# Designing a minibinder against adenylyl-sulfate kinase

The target was adenylyl-sulfate kinase: MERKQASCYWITGLSGSGKTTLSTFLADHVRSSGRAVVQLDGDELRGVLATDAYTREERIAIGMRYSRLCKLIASQGIDVVIGVIGLFEEIHRWNRENIPGYIEVFIDTPMDELQRRDPKGIYARAQSGNISNVAGVDLEVDYPADPHIHLRWEEGKEVHIMTAELVEKIASC

The starting minibinder was: DDPDEDAELFLMVAEYMKKNGKSREDIRDFFKAFKKFAKENGLSFSEIKKLLKKIKKSFLFYFR

Predicted complex (target, then binder):
Amino acid sequence: MERKQASCYWITGLSGSGKTTLSTFLADHVRSSGRAVVQLDGDELRGVLATDAYTREERIAIGMRYSRLCKLIASQGIDVVIGVIGLFEEIHRWNRENIPGYIEVFIDTPMDELQRRDPKGIYARAQSGNISNVAGVDLEVDYPADPHIHLRWEEGKEVHIMTAELVEKIASC
Amino acid sequence: DDPDEDAELFLMVAEYMKKNGKSREDIRDFFKAFKKFAKENGLSFSEIKKLLKKIKKSFLFYFR
């Protein structure tokens, strides 16, 4: 029996953009099609792979660990869905070159909408000076130049529309 | 760190792979690659166990 090439869905976006929701939906969708899938989350992986990393350089180093883990899993014919900030050009380039079946999904939500949502209170705490090195605020990021799937939030665009768009666009990959 | 729990976790991941049509060689290759990954990233036993638990959780959710 020949192994089918696995897909690695790198779901990237700023904090509060809906990465976890879309990742969970996509992982469930992949499972319903009968494929083995591992869902990973950048916040949970930080707790496991345990280096406090807040500077751009430190976050790139940790993100590369996530990329290597994704490659390990995908190379065994198991689909990967990872929700991660991971907005660094060096990581995106490595993934394209090194992860078989890599599919880059960018959730593009404007900062004013992220600040309005602020489900974890991260942006409010950054604004009050209680935390620093927040991606897209005081920590510089690189938005994907040419993601395979670009999901743009717009006023009135509910999450179920975003998930439907994600599934439709994955079918075209 | 409970060695019986660690062995049980390893066997559960391997059993999941077997149920999904992965050969004994596929399973061996996965854990060989996983050990290499852990070494390259300097993971402690505790970190390895936590990572395998997250991988196992994803697999168990698949079988629901």

All structures and binding outcomes described here were computed, not measured.

## The binder's aromatic face and third helix

The first design changed F to W at position 30 and S to N at position 58, and the predicted binding call was a loss. In the starting binder, F30 lay against target L72 and Q76, while S58 touched target V38 and hydrogen-bonded to the Q39 backbone. Both replacements were larger and may have crowded these sites, but the variant could not be placed reliably, and neither could be blamed alone.

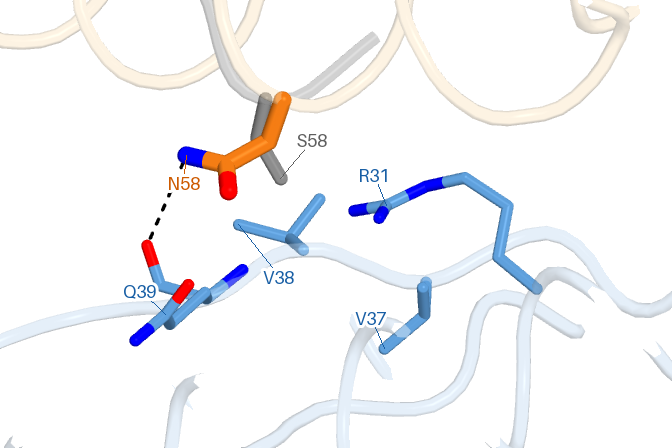
S to N at position 58, with the old side chain gray, the new one orange, and target R31, V37, V38 and Q39 blue. Only one of the repeated predictions is pictured each time, with dashes for its possible hydrogen bonds; the text follows the consensus of the predictions, so the two can differ.

Changing A to V at position 33 and F to A at position 37 was predicted to hurt binding. On the binder's second helix, A33 had touched target L72, and F37 had covered target R68, L69 and L72. No dependable complex emerged, perhaps because removing the ring left that patch bare. The starting design remained the running best.

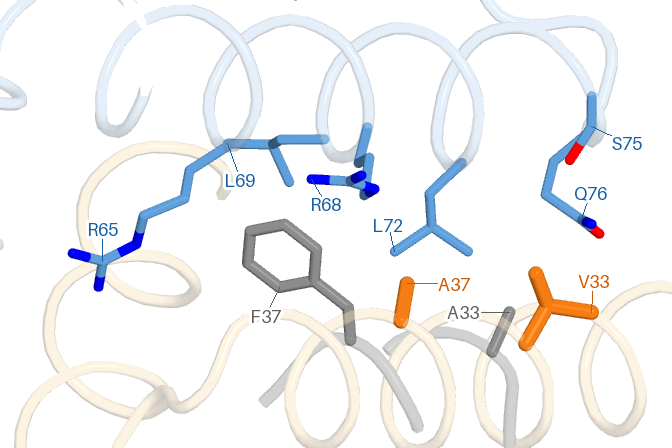
F to A at position 37 and A to V at position 33, beside target R68, L69, L72 and Q76.

The variant with K to F at position 22, F to Y at position 37 and F to L at position 59 received a computed verdict of beneficial. Binder K22 had only grazed the target, whereas F22 settled against target A36, G77 and I78, a nonpolar patch suited to a ring. Y37 kept the contacts of F37 and added a hydrogen bond to the target's R65 backbone. These gains plausibly outweighed the packing lost between position 59 and target I78, and between binder F30 and A33 and target L72. All three mutations were carried forward.

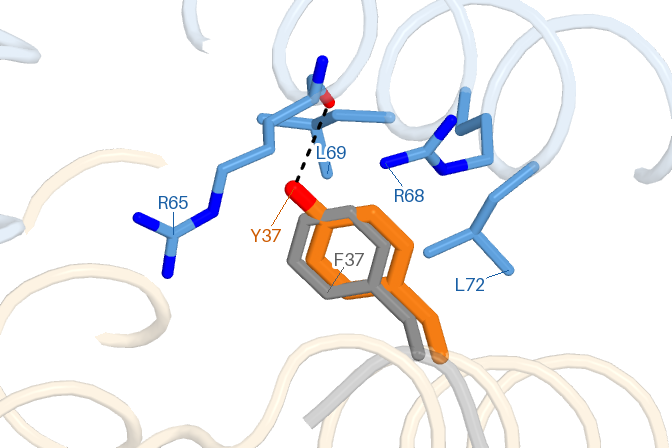
F to Y at position 37, with target R65, R68, L69 and L72.

For S to N at position 58 with Y to L at position 62, the predicted call was a loss. In the running best, S58 hydrogen-bonded to target R31 and the Q39 backbone, and Y62 rested on target G34. The variant had no trustworthy placement and was dropped. Suspicion fell on N58, shared with the first design, though it had yet to appear alone.

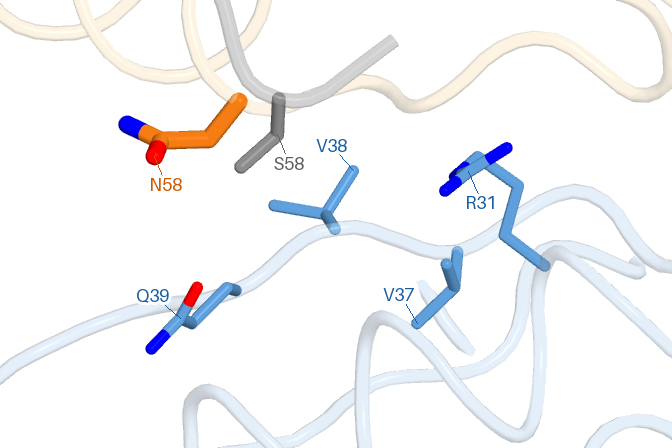
S to N at position 58, near target R31, V37, V38 and Q39.

## The edges of the interface

The L to K change at position 60 greatly helped predicted binding and joined the running best. Neither side chain made lasting contact with the target, so the contacts did not explain the gain. Lysine may simply have suited a solvent-facing helical position better than leucine.

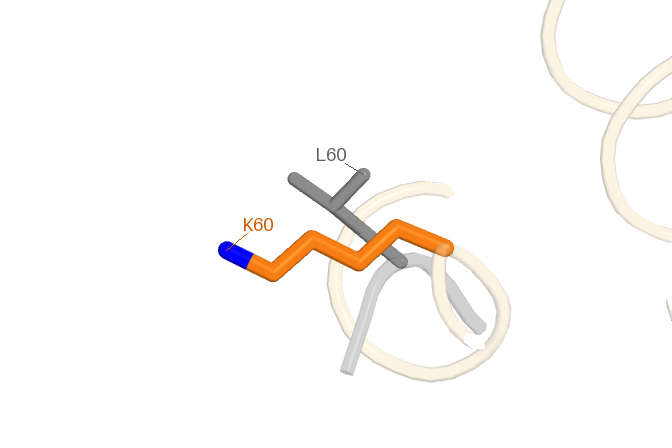
L to K at position 60, with no target residue near enough to be drawn.

The design with N to E at position 41 and F to S at position 61 was computed to be beneficial, and both mutations were kept. Binder N41 had hydrogen-bonded to target R68. E41 formed salt bridges with target R65 and R68, along with packing and a backbone hydrogen bond to R65. S61 gave up the packing of F61 against target R31. Pairing a carboxylate with neighbouring arginines was a likely source of the gain, although no design isolated it.

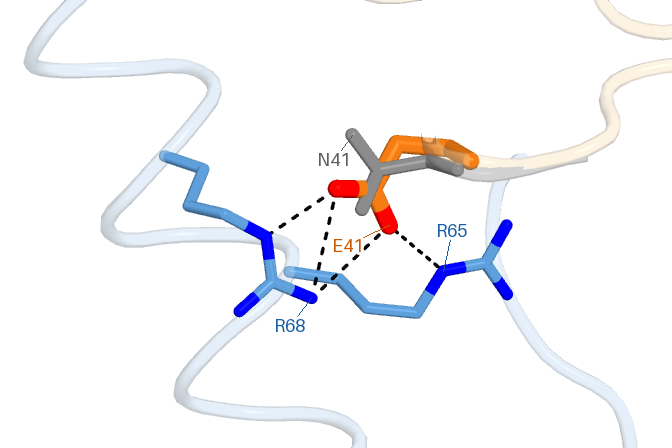
N to E at position 41, with target R65 and R68.

The predicted call for F to W at position 22, D to N at position 29 and F to L at position 30 was a large loss, and none was kept. Binder F22 had contacted target R3, A36, G77 and I78, but W22 reached only M1 and I78. Binder L30 retained target Q76 but lost I78, while position 29 still just brushed Q76. Packing around target I78 may have depended on the shapes of the phenylalanines.

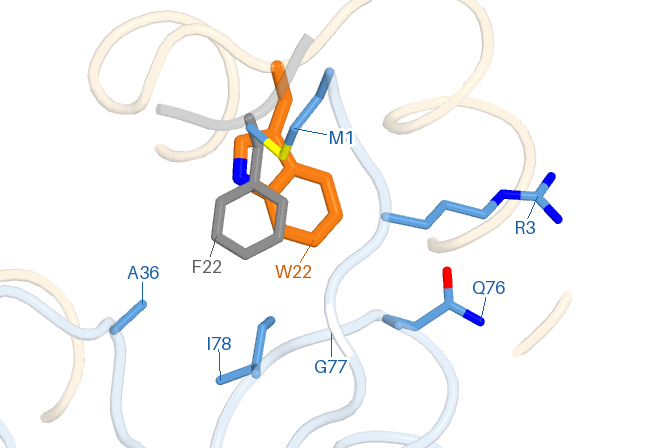
F to W at position 22, among target M1, R3, A36, G77 and I78.

## The target strand from V37 to L40

On its own, the S to M change at position 58 badly hurt predicted binding. In the running best, S58 hydrogen-bonded to target R31 and the backbones of V37 and Q39 while nestling against V38. M58 merely leaned on Q39. Methionine is longer and lacks a hydroxyl, so it probably could not satisfy this polar strand edge.

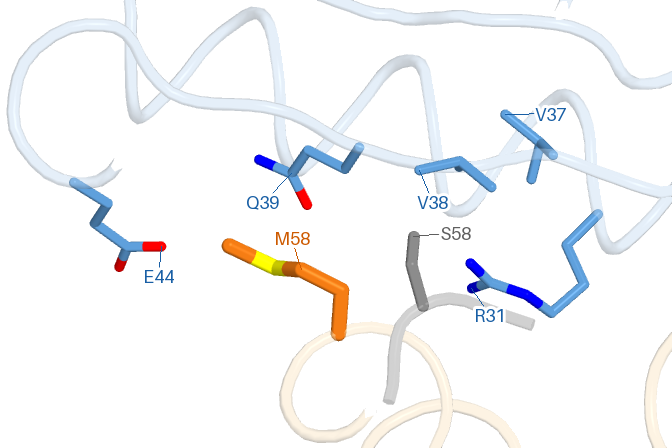
S to M at position 58, with target R31, V37, V38, Q39 and E44.

The computed verdict on S to N at position 58, now alone, was strongly detrimental. N58 preserved the backbone hydrogen bond to target R31 and the contacts with V38 and Q39, but lost serine's other bond to R31 and its bond to the V37 backbone. Polarity alone seemed insufficient, as the site apparently suited the short reach of serine. S58 stayed.

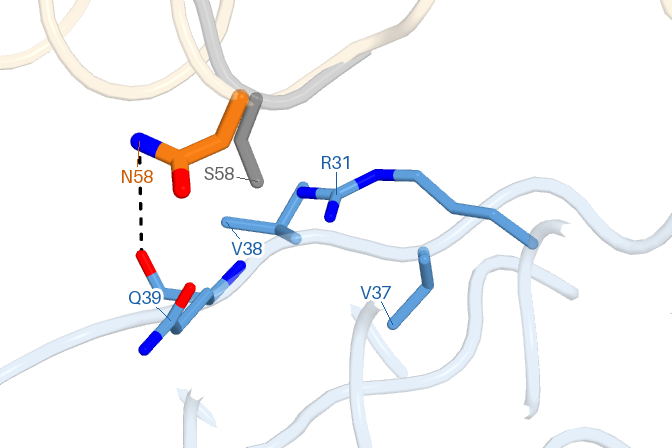
S to N at position 58, against target R31 and V37 to Q39.

## The target's helical surface and its borders

For A to Y at position 33, L to M at position 43 and K to R at position 50, the predicted call was a large loss. Binder Y33 only skimmed target L72 and Q76, as alanine had, and M43 still met target L49. R50 kept the packing on target V48 and added a hydrogen bond to its backbone. Binder D26 lost its salt bridge to target R3, but the contacts offered little else to explain so large a fall. The design was discarded.

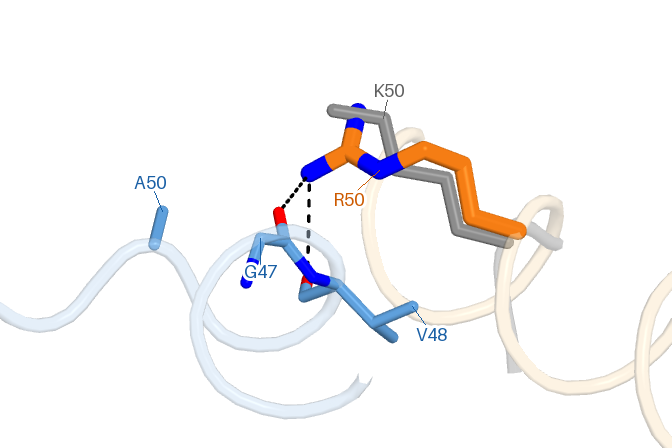
K to R at position 50, with target G47, V48 and A50.

Changing D to N at position 26 and L to Q at position 51 sharply hurt modelled binding, and neither was retained. The binder shifted, with position 26 trading its salt bridge to target R3 for contacts with Q39. Binder L51 had lain against target V48 and L69, whereas Q51 found no steady partner. A polar amide probably suited that hydrophobic patch poorly, though either mutation could have caused the shift.

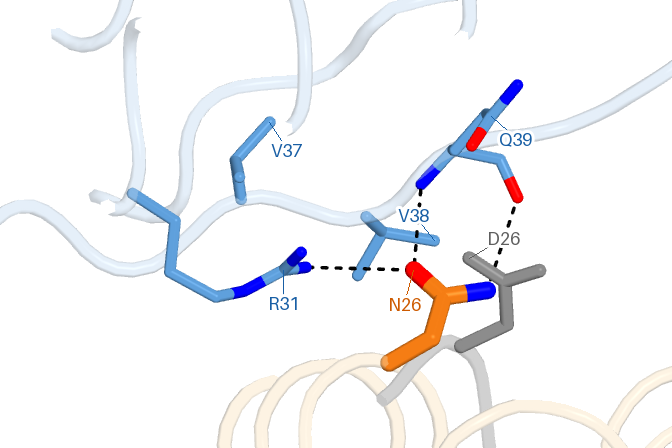
D to N at position 26, with the old binder laid onto the new pose near target R31, V37, V38 and Q39.

The variant with E to D at position 41 and K to G at position 54 was predicted to be strongly detrimental and was set aside. In the running best, E41 paired with target R65 and R68, and K54 with target E44. With no reliable complex, the causes remained conjecture: aspartate may have been too short, and glycine may have loosened the binder's third helix.

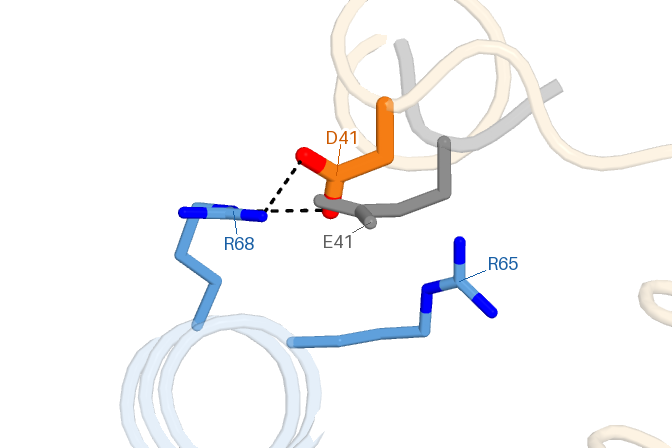
E to D at position 41, beside target R65 and R68.

The computed call for A to G at position 33, E to N at position 41 and L to F at position 43 was a large loss, leaving the running best unchanged. Binder G33 made only glancing contact, and F43 occupied target L49 as leucine had. N41 still touched target R65 and hydrogen-bonded to R68, but the salt bridges were gone. This fitted a preference for glutamate at position 41 without proving it.

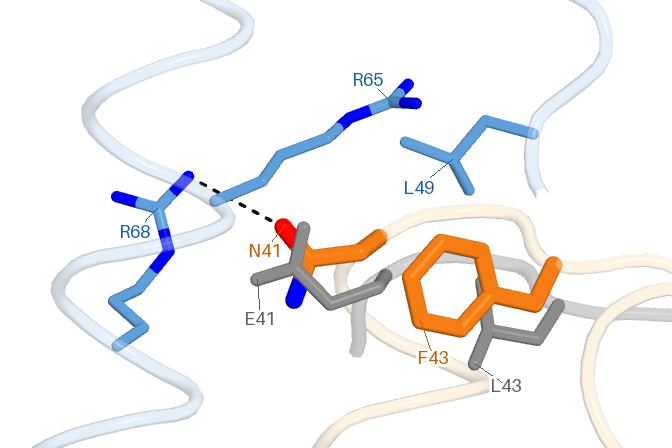
E to N at position 41 and L to F at position 43, with target L49, R65 and R68.

Changing D to E at position 29 and K to D at position 54 severely hurt predicted binding, and both were dropped. Position 29 remained at the fringe of target Q76. D54 lost lysine's salt bridge to target E44, and binder K50 and L51 came away from target V48. Repulsion between D54 and E44 was a plausible cause, apparently not offset by a new salt bridge from binder E47 to target R65.

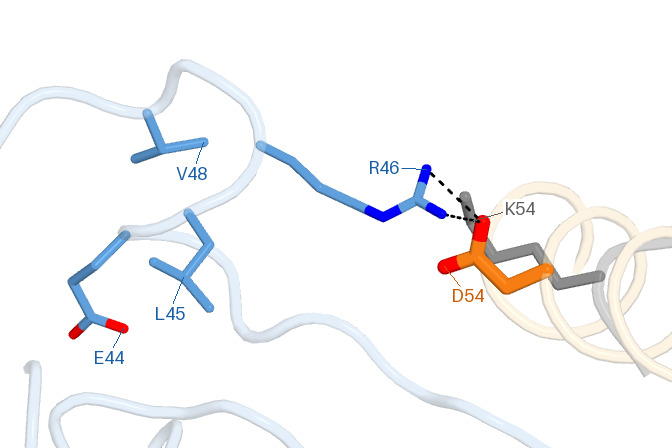
K to D at position 54, with target E44, L45, R46 and V48.

The variant with E to Q at position 5 and K to I at position 54 drew a computed verdict of beneficial and became the running best. Position 5 had no persistent target contact before or after. Binder I54 packed against target E44 in place of the salt bridge, and the bridge from binder D26 to target R3 also disappeared. Neither ion pair therefore seemed essential. Isoleucine may have supplied useful bulk without repulsion, though Q5 could also have contributed.

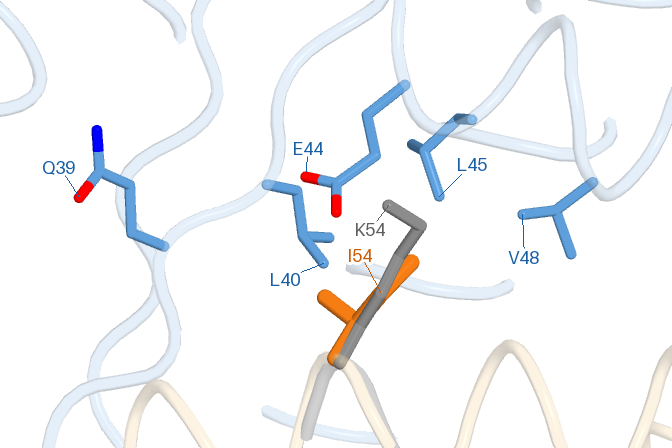
K to I at position 54, among target Q39, L40, E44, L45 and V48.

For Y to K at position 16 with S to N at position 58, the predicted call was a large loss. The binder sat differently on the target. Where Y16 had made no steady contact, K16 lay along target V38, Q39 and L40, hydrogen-bonded to the Q39 backbone and paired with E44. N58 lost all of serine's contacts, and the lysine's new ones apparently did not compensate. Neither mutation was kept.

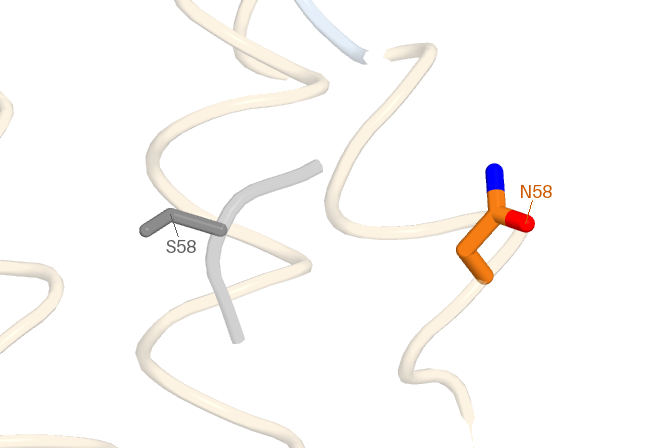
S to N at position 58, with the old binder laid onto the new pose and no target residue near enough to be drawn.

## The interface as a whole

The best design overall was: DDPDQDAELFLMVAEYMKKNGFSREDIRDFFKAFKKYAKEEGLSFSEIKKLLKIIKKSLKSYFR

It carried Q5, F22, Y37, E41, I54, L59, K60 and S61, and was predicted to bind far better than the starting design, with a confidently modelled interface.

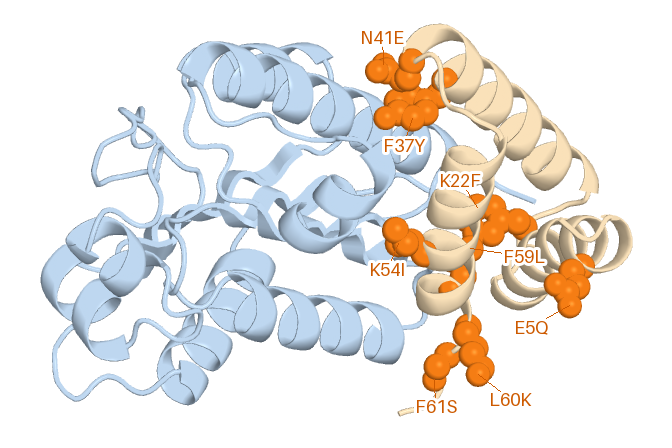
The final complex, with the target pale blue, the binder pale orange, and side chains that differ from the start as orange spheres.

The predictions favored broad nonpolar packing joined to precise polar contacts. Aromatic binder residues F22, F30, F34 and Y37 covered the target surface around I78, Q76, L72 and L69. Aliphatic L43 and L51 met target L49 and V48, while I55 and L59 met target V38. The clearest preference was for a small hydroxyl side chain, serine, at position 58 against the target strand. Combined mutations also pointed to glutamate at position 41 facing target R65 and R68, and isoleucine at position 54 beside target E44. Lysine was strongly favored over leucine at position 60 despite lacking a steady contact.

The predictions disfavored methionine or asparagine at position 58. Less certainly, because other mutations accompanied them, they disfavored removing the ring at 37, replacing the phenylalanines at 22 and 30, shortening or neutralizing E41, making position 51 polar, and placing aspartate or glycine at 54.